Substitutions in a nanobody against a Sel1 repeat family protein

The target was a Sel1 repeat family protein from Parvularcula: MSIETRIEEILSAERVPSADEMYRMGIEASTGVEGGGVDLVAAHKWFNLAALQGNEEAMFYRRQITEEMDSRQVAAAQRDAREWLRKHRPAVTPAA

The starting nanobody, numbered sequentially along its chain, was: EVQLVESGGGLVQAGGSLRLSCVASGIDIEDSMHAWYRQPPGNERDWVATIDDDLAAYADSVKGRFTVSRDNAKNTLYLQMNSLEPEDTATYYCWDVDSDIWGQGTLVTVSS

All structures and outcomes described here were predicted by computation, and none was measured.

The first candidate, p.Ile51Met + p.Ala56Leu, was computed to be negative for binding relative to the starting design. Both original CDR2 residues had rested against target Ala95, and binder Ala56 had shared a backbone hydrogen bond with target Thr93. The candidate could not be placed reliably, perhaps because the longer side chains disturbed this close approach of backbones.

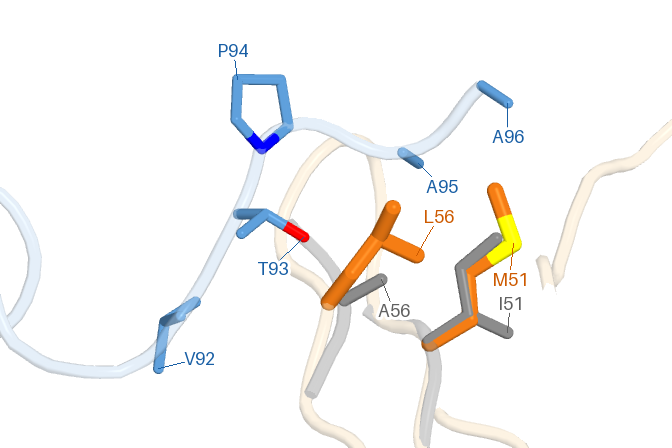
The p.Ile51Met + p.Ala56Leu candidate is overlaid on the earlier pose near target Thr93 and Ala95, with old side chains gray, new ones orange and target residues blue. These views use one predicted model apiece and draw its polar contacts as dashes; the text counts only contacts that most of the models share.

The p.Thr50Ile + p.Asp52Glu + p.Asp54Thr + p.Tyr58Gln form was predicted to grip the target less tightly. Binder Thr50 had hydrogen-bonded to the backbone of target Leu52, which an isoleucine side chain cannot do. Binder Asp54 had paired backbones with target Ala95, while Asp52 and Tyr58 made only marginal contact. No dependable pose emerged, and no single substitution could be blamed.

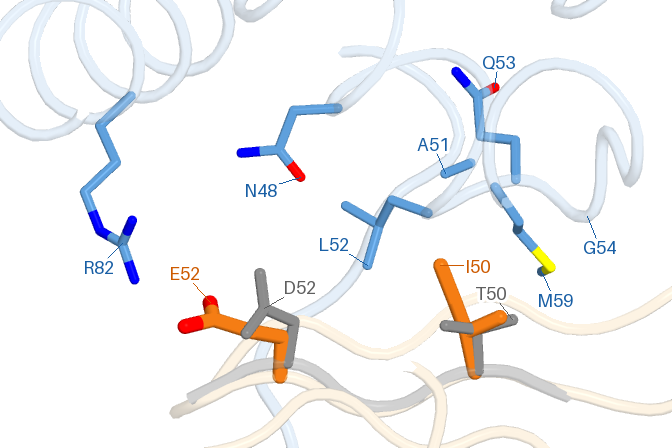
Substitutions p.Thr50Ile + p.Asp52Glu are overlaid on the earlier pose near target Asn48 and Leu52.

The p.Asp31Gly + p.Met33Leu + p.Asp52Leu + p.Leu55Met mutant looked like an improvement in the prediction and became the current lead. Binder Leu52 settled against target Asn48 and Leu52, which the aspartate had only grazed. Binder Met55 lay against target Leu52, Arg82 and Leu85, whereas its predecessor had met Leu52 and Val92. In CDR1, Leu33 retained only the contact with target Arg62, and Gly31 brushed target Gln78. Better nonpolar coverage of the target's helices was a plausible cause, although the substitutions were not tested separately.

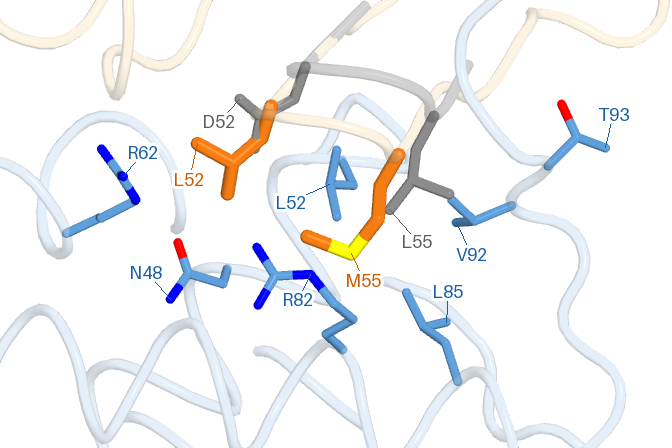
Substitutions p.Asp52Leu + p.Leu55Met are shown with target Asn48, Leu52, Arg82 and Leu85.

For p.Gly31Thr + p.Leu33Phe + p.Leu52Ile + p.Asp100Glu, predicted affinity was far lower than for the current lead. Binder Leu33 had contacted target Arg62, binder Leu52 had covered target Asn48 and Leu52, and binder Asp100 had met target Arg63. An aromatic ring or a branch nearer the backbone may have spoiled the fit, but there was no trustworthy pose to confirm this.

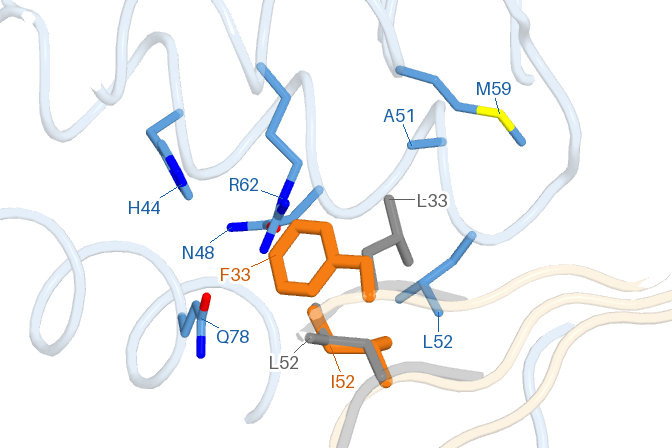
Substitutions p.Leu33Phe + p.Leu52Ile are overlaid on the earlier pose near target Asn48, Leu52 and Arg62.

The binder was next changed by p.Leu33Pro + p.Asp54Gly + p.Ala56Ile + p.Asp98Phe, and modelled binding was impaired. Removing binder Asp54 and Asp98 abolished their salt bridges to target Arg82 and Arg62, respectively, and backbone bonds to target Thr93 and Ala95 also disappeared. The nanobody adopted a different pose, with its Pro33 against target Leu52 and its Phe98 against target Gln78 and Arg82. These new contacts apparently did not repay the polar ones lost.

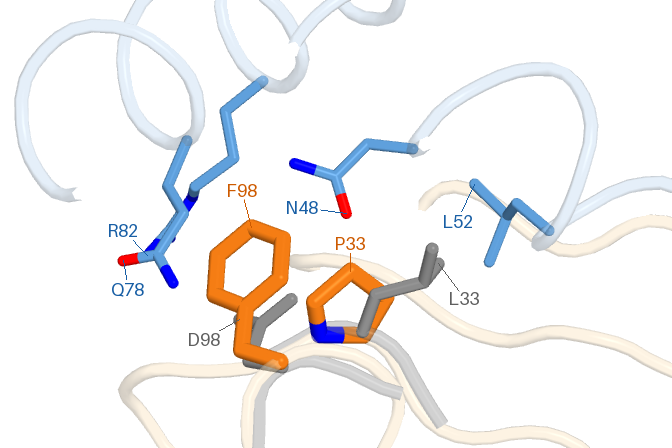
Substitutions p.Leu33Pro + p.Asp98Phe are shown near target Leu52, Gln78 and Arg82, with the old binder overlaid on the new pose.

Against the current lead, p.Val97Trp + p.Asp100Glu was computed to be strongly negative for binding. In CDR3, Val97 had lain against target Met59 while its backbone hydrogen-bonded to target Arg63, which binder Asp100 also touched. The candidate's position was uncertain. Tryptophan may have been too large for the site, though the longer acid could also have contributed.

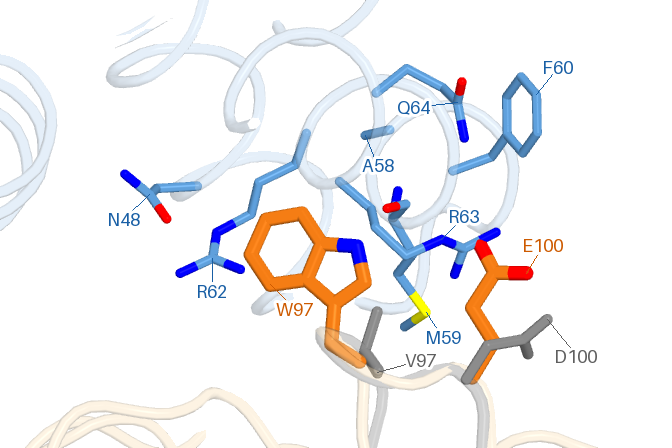
Substitutions p.Val97Trp + p.Asp100Glu are overlaid on the earlier pose near target Met59 and Arg63.

The p.Thr50Leu form was predicted to hold the target far less tightly, and it yielded no reliable pose. Binder Thr50 had sat against target Leu52. This lone substitution showed that a more hydrophobic residue need not suit a hydrophobic neighbor, and suggested that the site depended on threonine's small size, its hydroxyl group, or both.

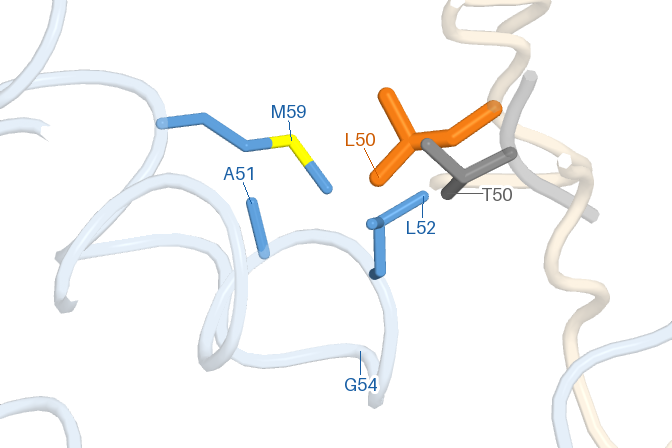
Substitution p.Thr50Leu is shown with target Ala51, Leu52, Gly54 and Met59.

The p.Gly31Asp + p.Asp53Asn + p.Met55Leu + p.Ala56Thr mutant looked like a step backward in the model. Binder Asp53 had formed a salt bridge with target Arg82 and a hydrogen bond with target Gln78, but the neutral asparagine merely skimmed Gln78. Backbone bonds to target Thr93 and Ala95 were lost too, while binder Leu55 kept the methionine's partners and position 31 stayed peripheral. The missing charge was a likely contributor.

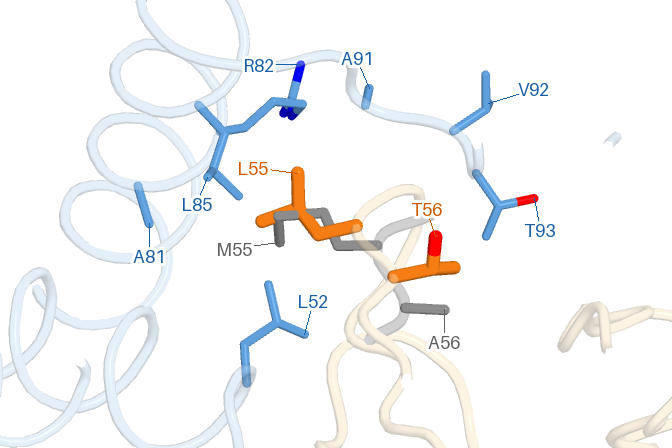
Substitutions p.Met55Leu + p.Ala56Thr are shown with target Leu52, Arg82, Leu85 and Thr93.

For p.His34Leu + p.Ser99Asn, predicted affinity was higher, and both substitutions were carried into the current lead. Neither position 34 in CDR1 nor position 99 in CDR3 touched the target consistently, before or after, so the contacts did not explain the gain. An indirect effect on the binder's loops was possible.

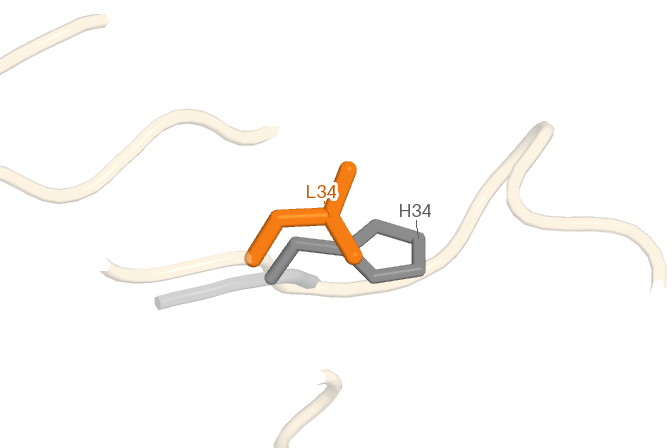
Substitution p.His34Leu is shown with no target residue near enough to be drawn.

The binder was then changed by p.Leu33Tyr + p.Leu52Phe + p.Asp98Thr + p.Asp100Glu, and a severe impairment of predicted binding followed. The two binder leucines had rested on target Arg62 and Asn48, respectively, and binder Asp98 had formed a salt bridge with Arg62. The candidate added aromatic bulk while removing that charge. Either could have done harm, and no convincing pose was available to separate them.

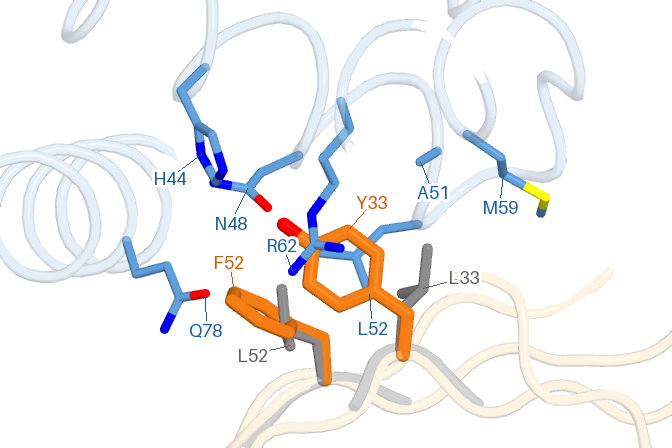
Substitutions p.Leu33Tyr + p.Leu52Phe are overlaid on the earlier pose near target Asn48, Leu52 and Arg62.

On its own, p.Leu33Gly was computed to be strongly negative for binding and left the complex poorly defined. Glycine removed the side chain that had leaned on target Arg62, whose long aliphatic stem offers a surface for nonpolar contact. Loss of that support, or added flexibility in CDR1, probably accounted for the result.

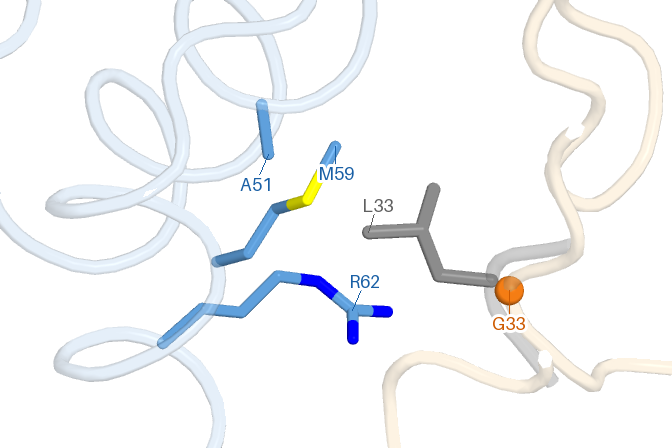
Substitution p.Leu33Gly is overlaid on the earlier pose near target Ala51, Met59 and Arg62.

The p.Leu52Tyr + p.Val97Tyr form was predicted to grip less tightly, in a shifted pose. Binder Tyr97 left the valine's partners, target Met59 and Arg63, to hydrogen-bond with target Asn48 and lie against Leu52 and Gln78. Binder residue 52 moved from target Asn48 to Arg82. Framework Tyr37 and Trp47 found new bonds to the target backbone, but Tyr37 lost target Glu56 and binder Leu33 lost target Arg62. The rings seemed to fit only by displacing a better arrangement.

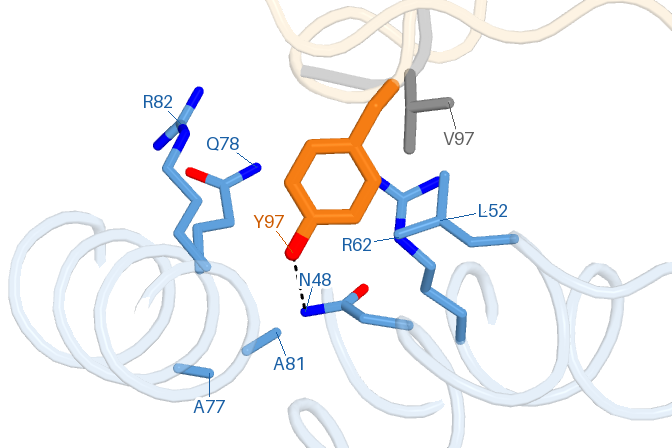
Substitution p.Val97Tyr is shown near target Asn48, Leu52 and Gln78, with the old binder overlaid on the new pose.

The p.Met55Leu + p.Asp100Asn mutant looked like a step backward in predicted binding. Binder Leu55 still met target Leu52, Arg82 and Leu85, and binder Asn100 touched target Arg63 more fully than the aspartate had, so the contacts gave no clear explanation. A subtler fit of methionine, or the value of a negative charge near arginine, may have been involved.

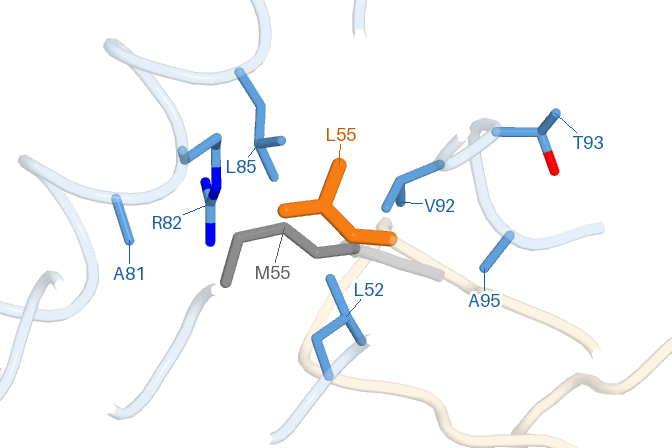
Substitution p.Met55Leu is shown with target Leu52, Ala81, Arg82 and Leu85.

For p.Leu33Thr + p.Ala56Val, computed affinity was far lower. Binder Thr33 scarcely reached target Arg62, and Val56, like the alanine before it, made only glancing contact. Elsewhere, binder Val97 lost its backbone bond to target Arg63, and binder Tyr37 and Ala57 no longer pressed against target Glu56 and Gln53. Together with the glycine result, this suggested that position 33 needed leucine's reach, although the valine may have shared the blame.

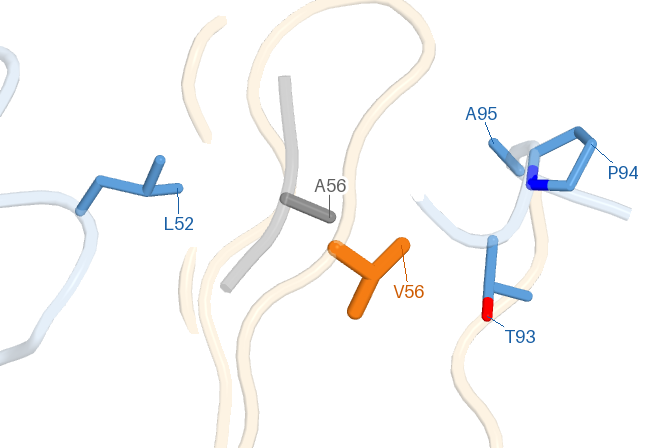
Substitution p.Ala56Val is shown with target Leu52, Thr93 and Ala95.

When the binder was changed by p.Asp54Tyr + p.Ala57Val, modelled binding was greatly impaired and no credible pose remained. Tyrosine could not reproduce the salt bridge from binder Asp54 to target Arg82. Binder Ala57 had already been in contact with target Leu52 and Gln53, so a branched valine may have been too bulky there.

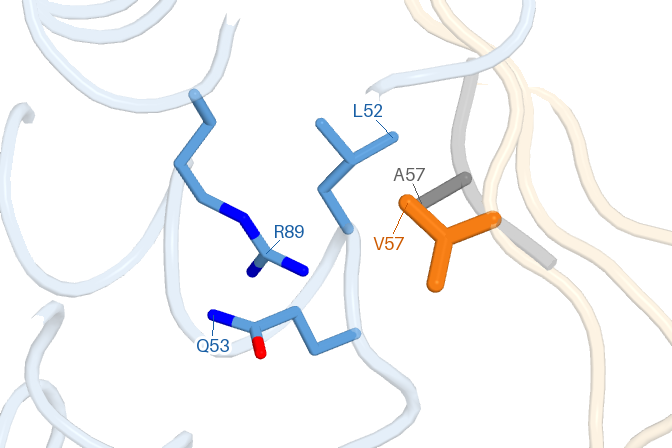
Substitution p.Ala57Val is shown with target Leu52, Gln53 and Arg89.

The candidate p.Asp53Leu + p.Ala56Glu + p.Tyr58Leu + p.Asp98Arg was computed to be strongly negative for binding and could not be positioned with confidence. Binder Ala56 and Tyr58 had contributed little or no contact, whereas Asp53 and Asp98 had paired with target Arg82 and Arg62. Losing these salt bridges, and bringing a positive charge toward Arg62, was the most plausible cause.

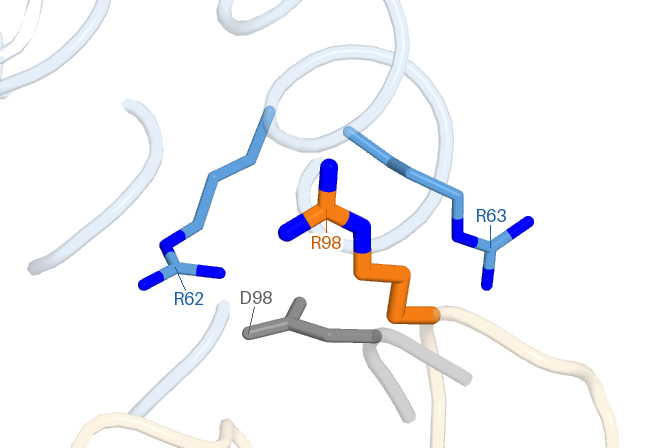
Substitution p.Asp98Arg is overlaid on the earlier pose near target Arg62 and Arg63.

The p.Ala57Gly form was predicted to grip the target far more tightly and became the current lead. Alanine had pressed on target Leu52 and Gln53, while glycine only grazed Leu52. Other binder residues gained contacts: Trp47 with target Leu52, Leu33 with target Met59, and Thr50 through a hydrogen bond to the backbone of target Ala51. Binder Ile51 and Ser69 meanwhile released Ala95 and Ala96 in the target's tail. Removing a methyl group, or freeing the backbone, apparently let the nanobody seat itself better on the helices.

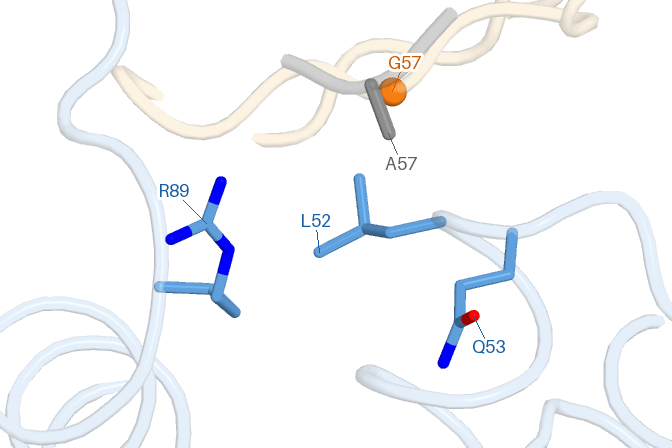
Substitution p.Ala57Gly is shown with target Leu52, Gln53 and Arg89.

The p.Met55Ile + p.Ala56Thr mutant looked like a setback in the prediction. Binder Met55 had spanned target Leu52, Ala81, Arg82 and Leu85, but isoleucine kept only Leu52 and Arg82. Binder position 56 brushed target Leu52 in both forms, which pointed to the shorter, branched residue at 55 as the likelier cause.

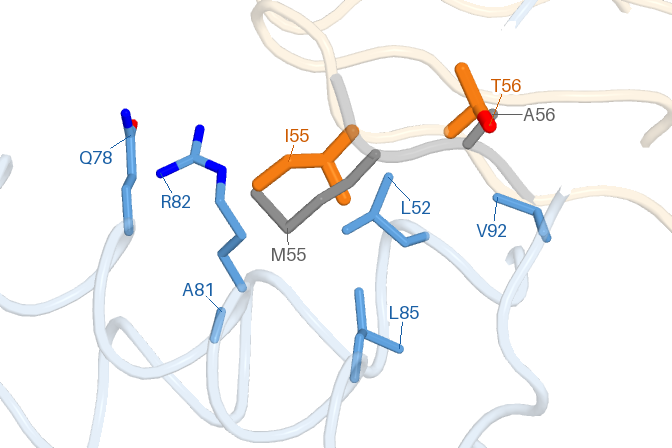
Substitutions p.Met55Ile + p.Ala56Thr are shown with target Leu52, Ala81, Arg82 and Leu85.

For p.Val97Ile, predicted affinity was similar to that of the current lead, which was retained. Isoleucine preserved both the contact with target Met59 and the backbone hydrogen bond to target Arg63. The site appeared to accept an extra carbon without benefiting from it.

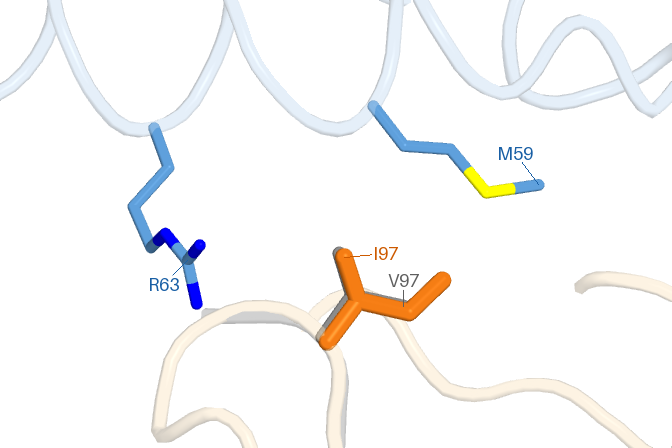
Substitution p.Val97Ile is shown with target Met59 and Arg63.

The best design overall carried p.Asp31Gly + p.Met33Leu + p.His34Leu + p.Asp52Leu + p.Leu55Met + p.Ala57Gly + p.Ser99Asn. Its interface was modelled with confidence, and its predicted binding was far better than that of the starting nanobody.

Its sequence was: EVQLVESGGGLVQAGGSLRLSCVASGIDIEGSLLAWYRQPPGNERDWVATILDDMAGYADSVKGRFTVSRDNAKNTLYLQMNSLEPEDTATYYCWDVDNDIWGQGTLVTVSS

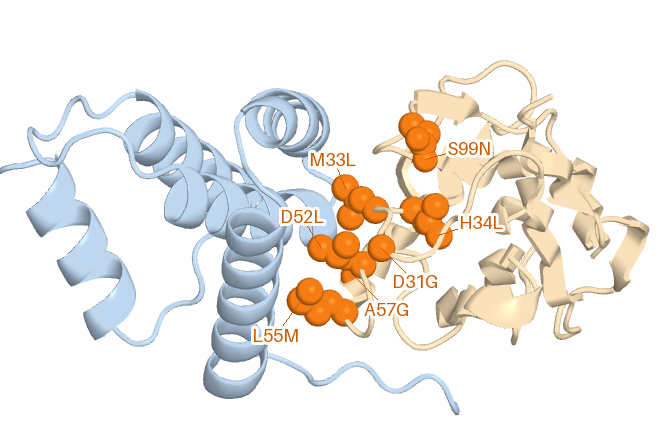
The whole final complex is shown with the target in pale blue, the binder in pale orange and the side chains that differ from the start as orange spheres.

The predictions favored a binder that covered the helical surface around target Leu52 with nonpolar side chains and met the neighboring arginines with acids. In the binder, the preferred arrangement placed Leu33 against target Met59 and Arg62, Leu52 against target Asn48, Arg62 and Gln78, and a long, flexible Met55 between target Leu52 and the helix bearing Ala81, Arg82 and Leu85. Binder Asp53 and Asp54 paired with target Arg82, Asp98 paired with target Arg62, and Asp100 lay against target Arg63. Valine or isoleucine served at binder position 97. Binder Tyr37, Trp47 and Trp95 completed the interface at target Glu56, Leu52 to Gly54, and Met59, respectively, but were never varied.

The clearest preferences, each resting on a lone substitution in the binder, were for glycine over alanine at 57, threonine over leucine at 50, and leucine over glycine at 33. Combined substitutions argued, less directly, against aromatic residues at 33, 52 or 97, against replacing Met55 with a branched residue, and against removing or reversing the charges that faced the arginines. Contacts with the target's tail could be given up when the fit on its helices improved.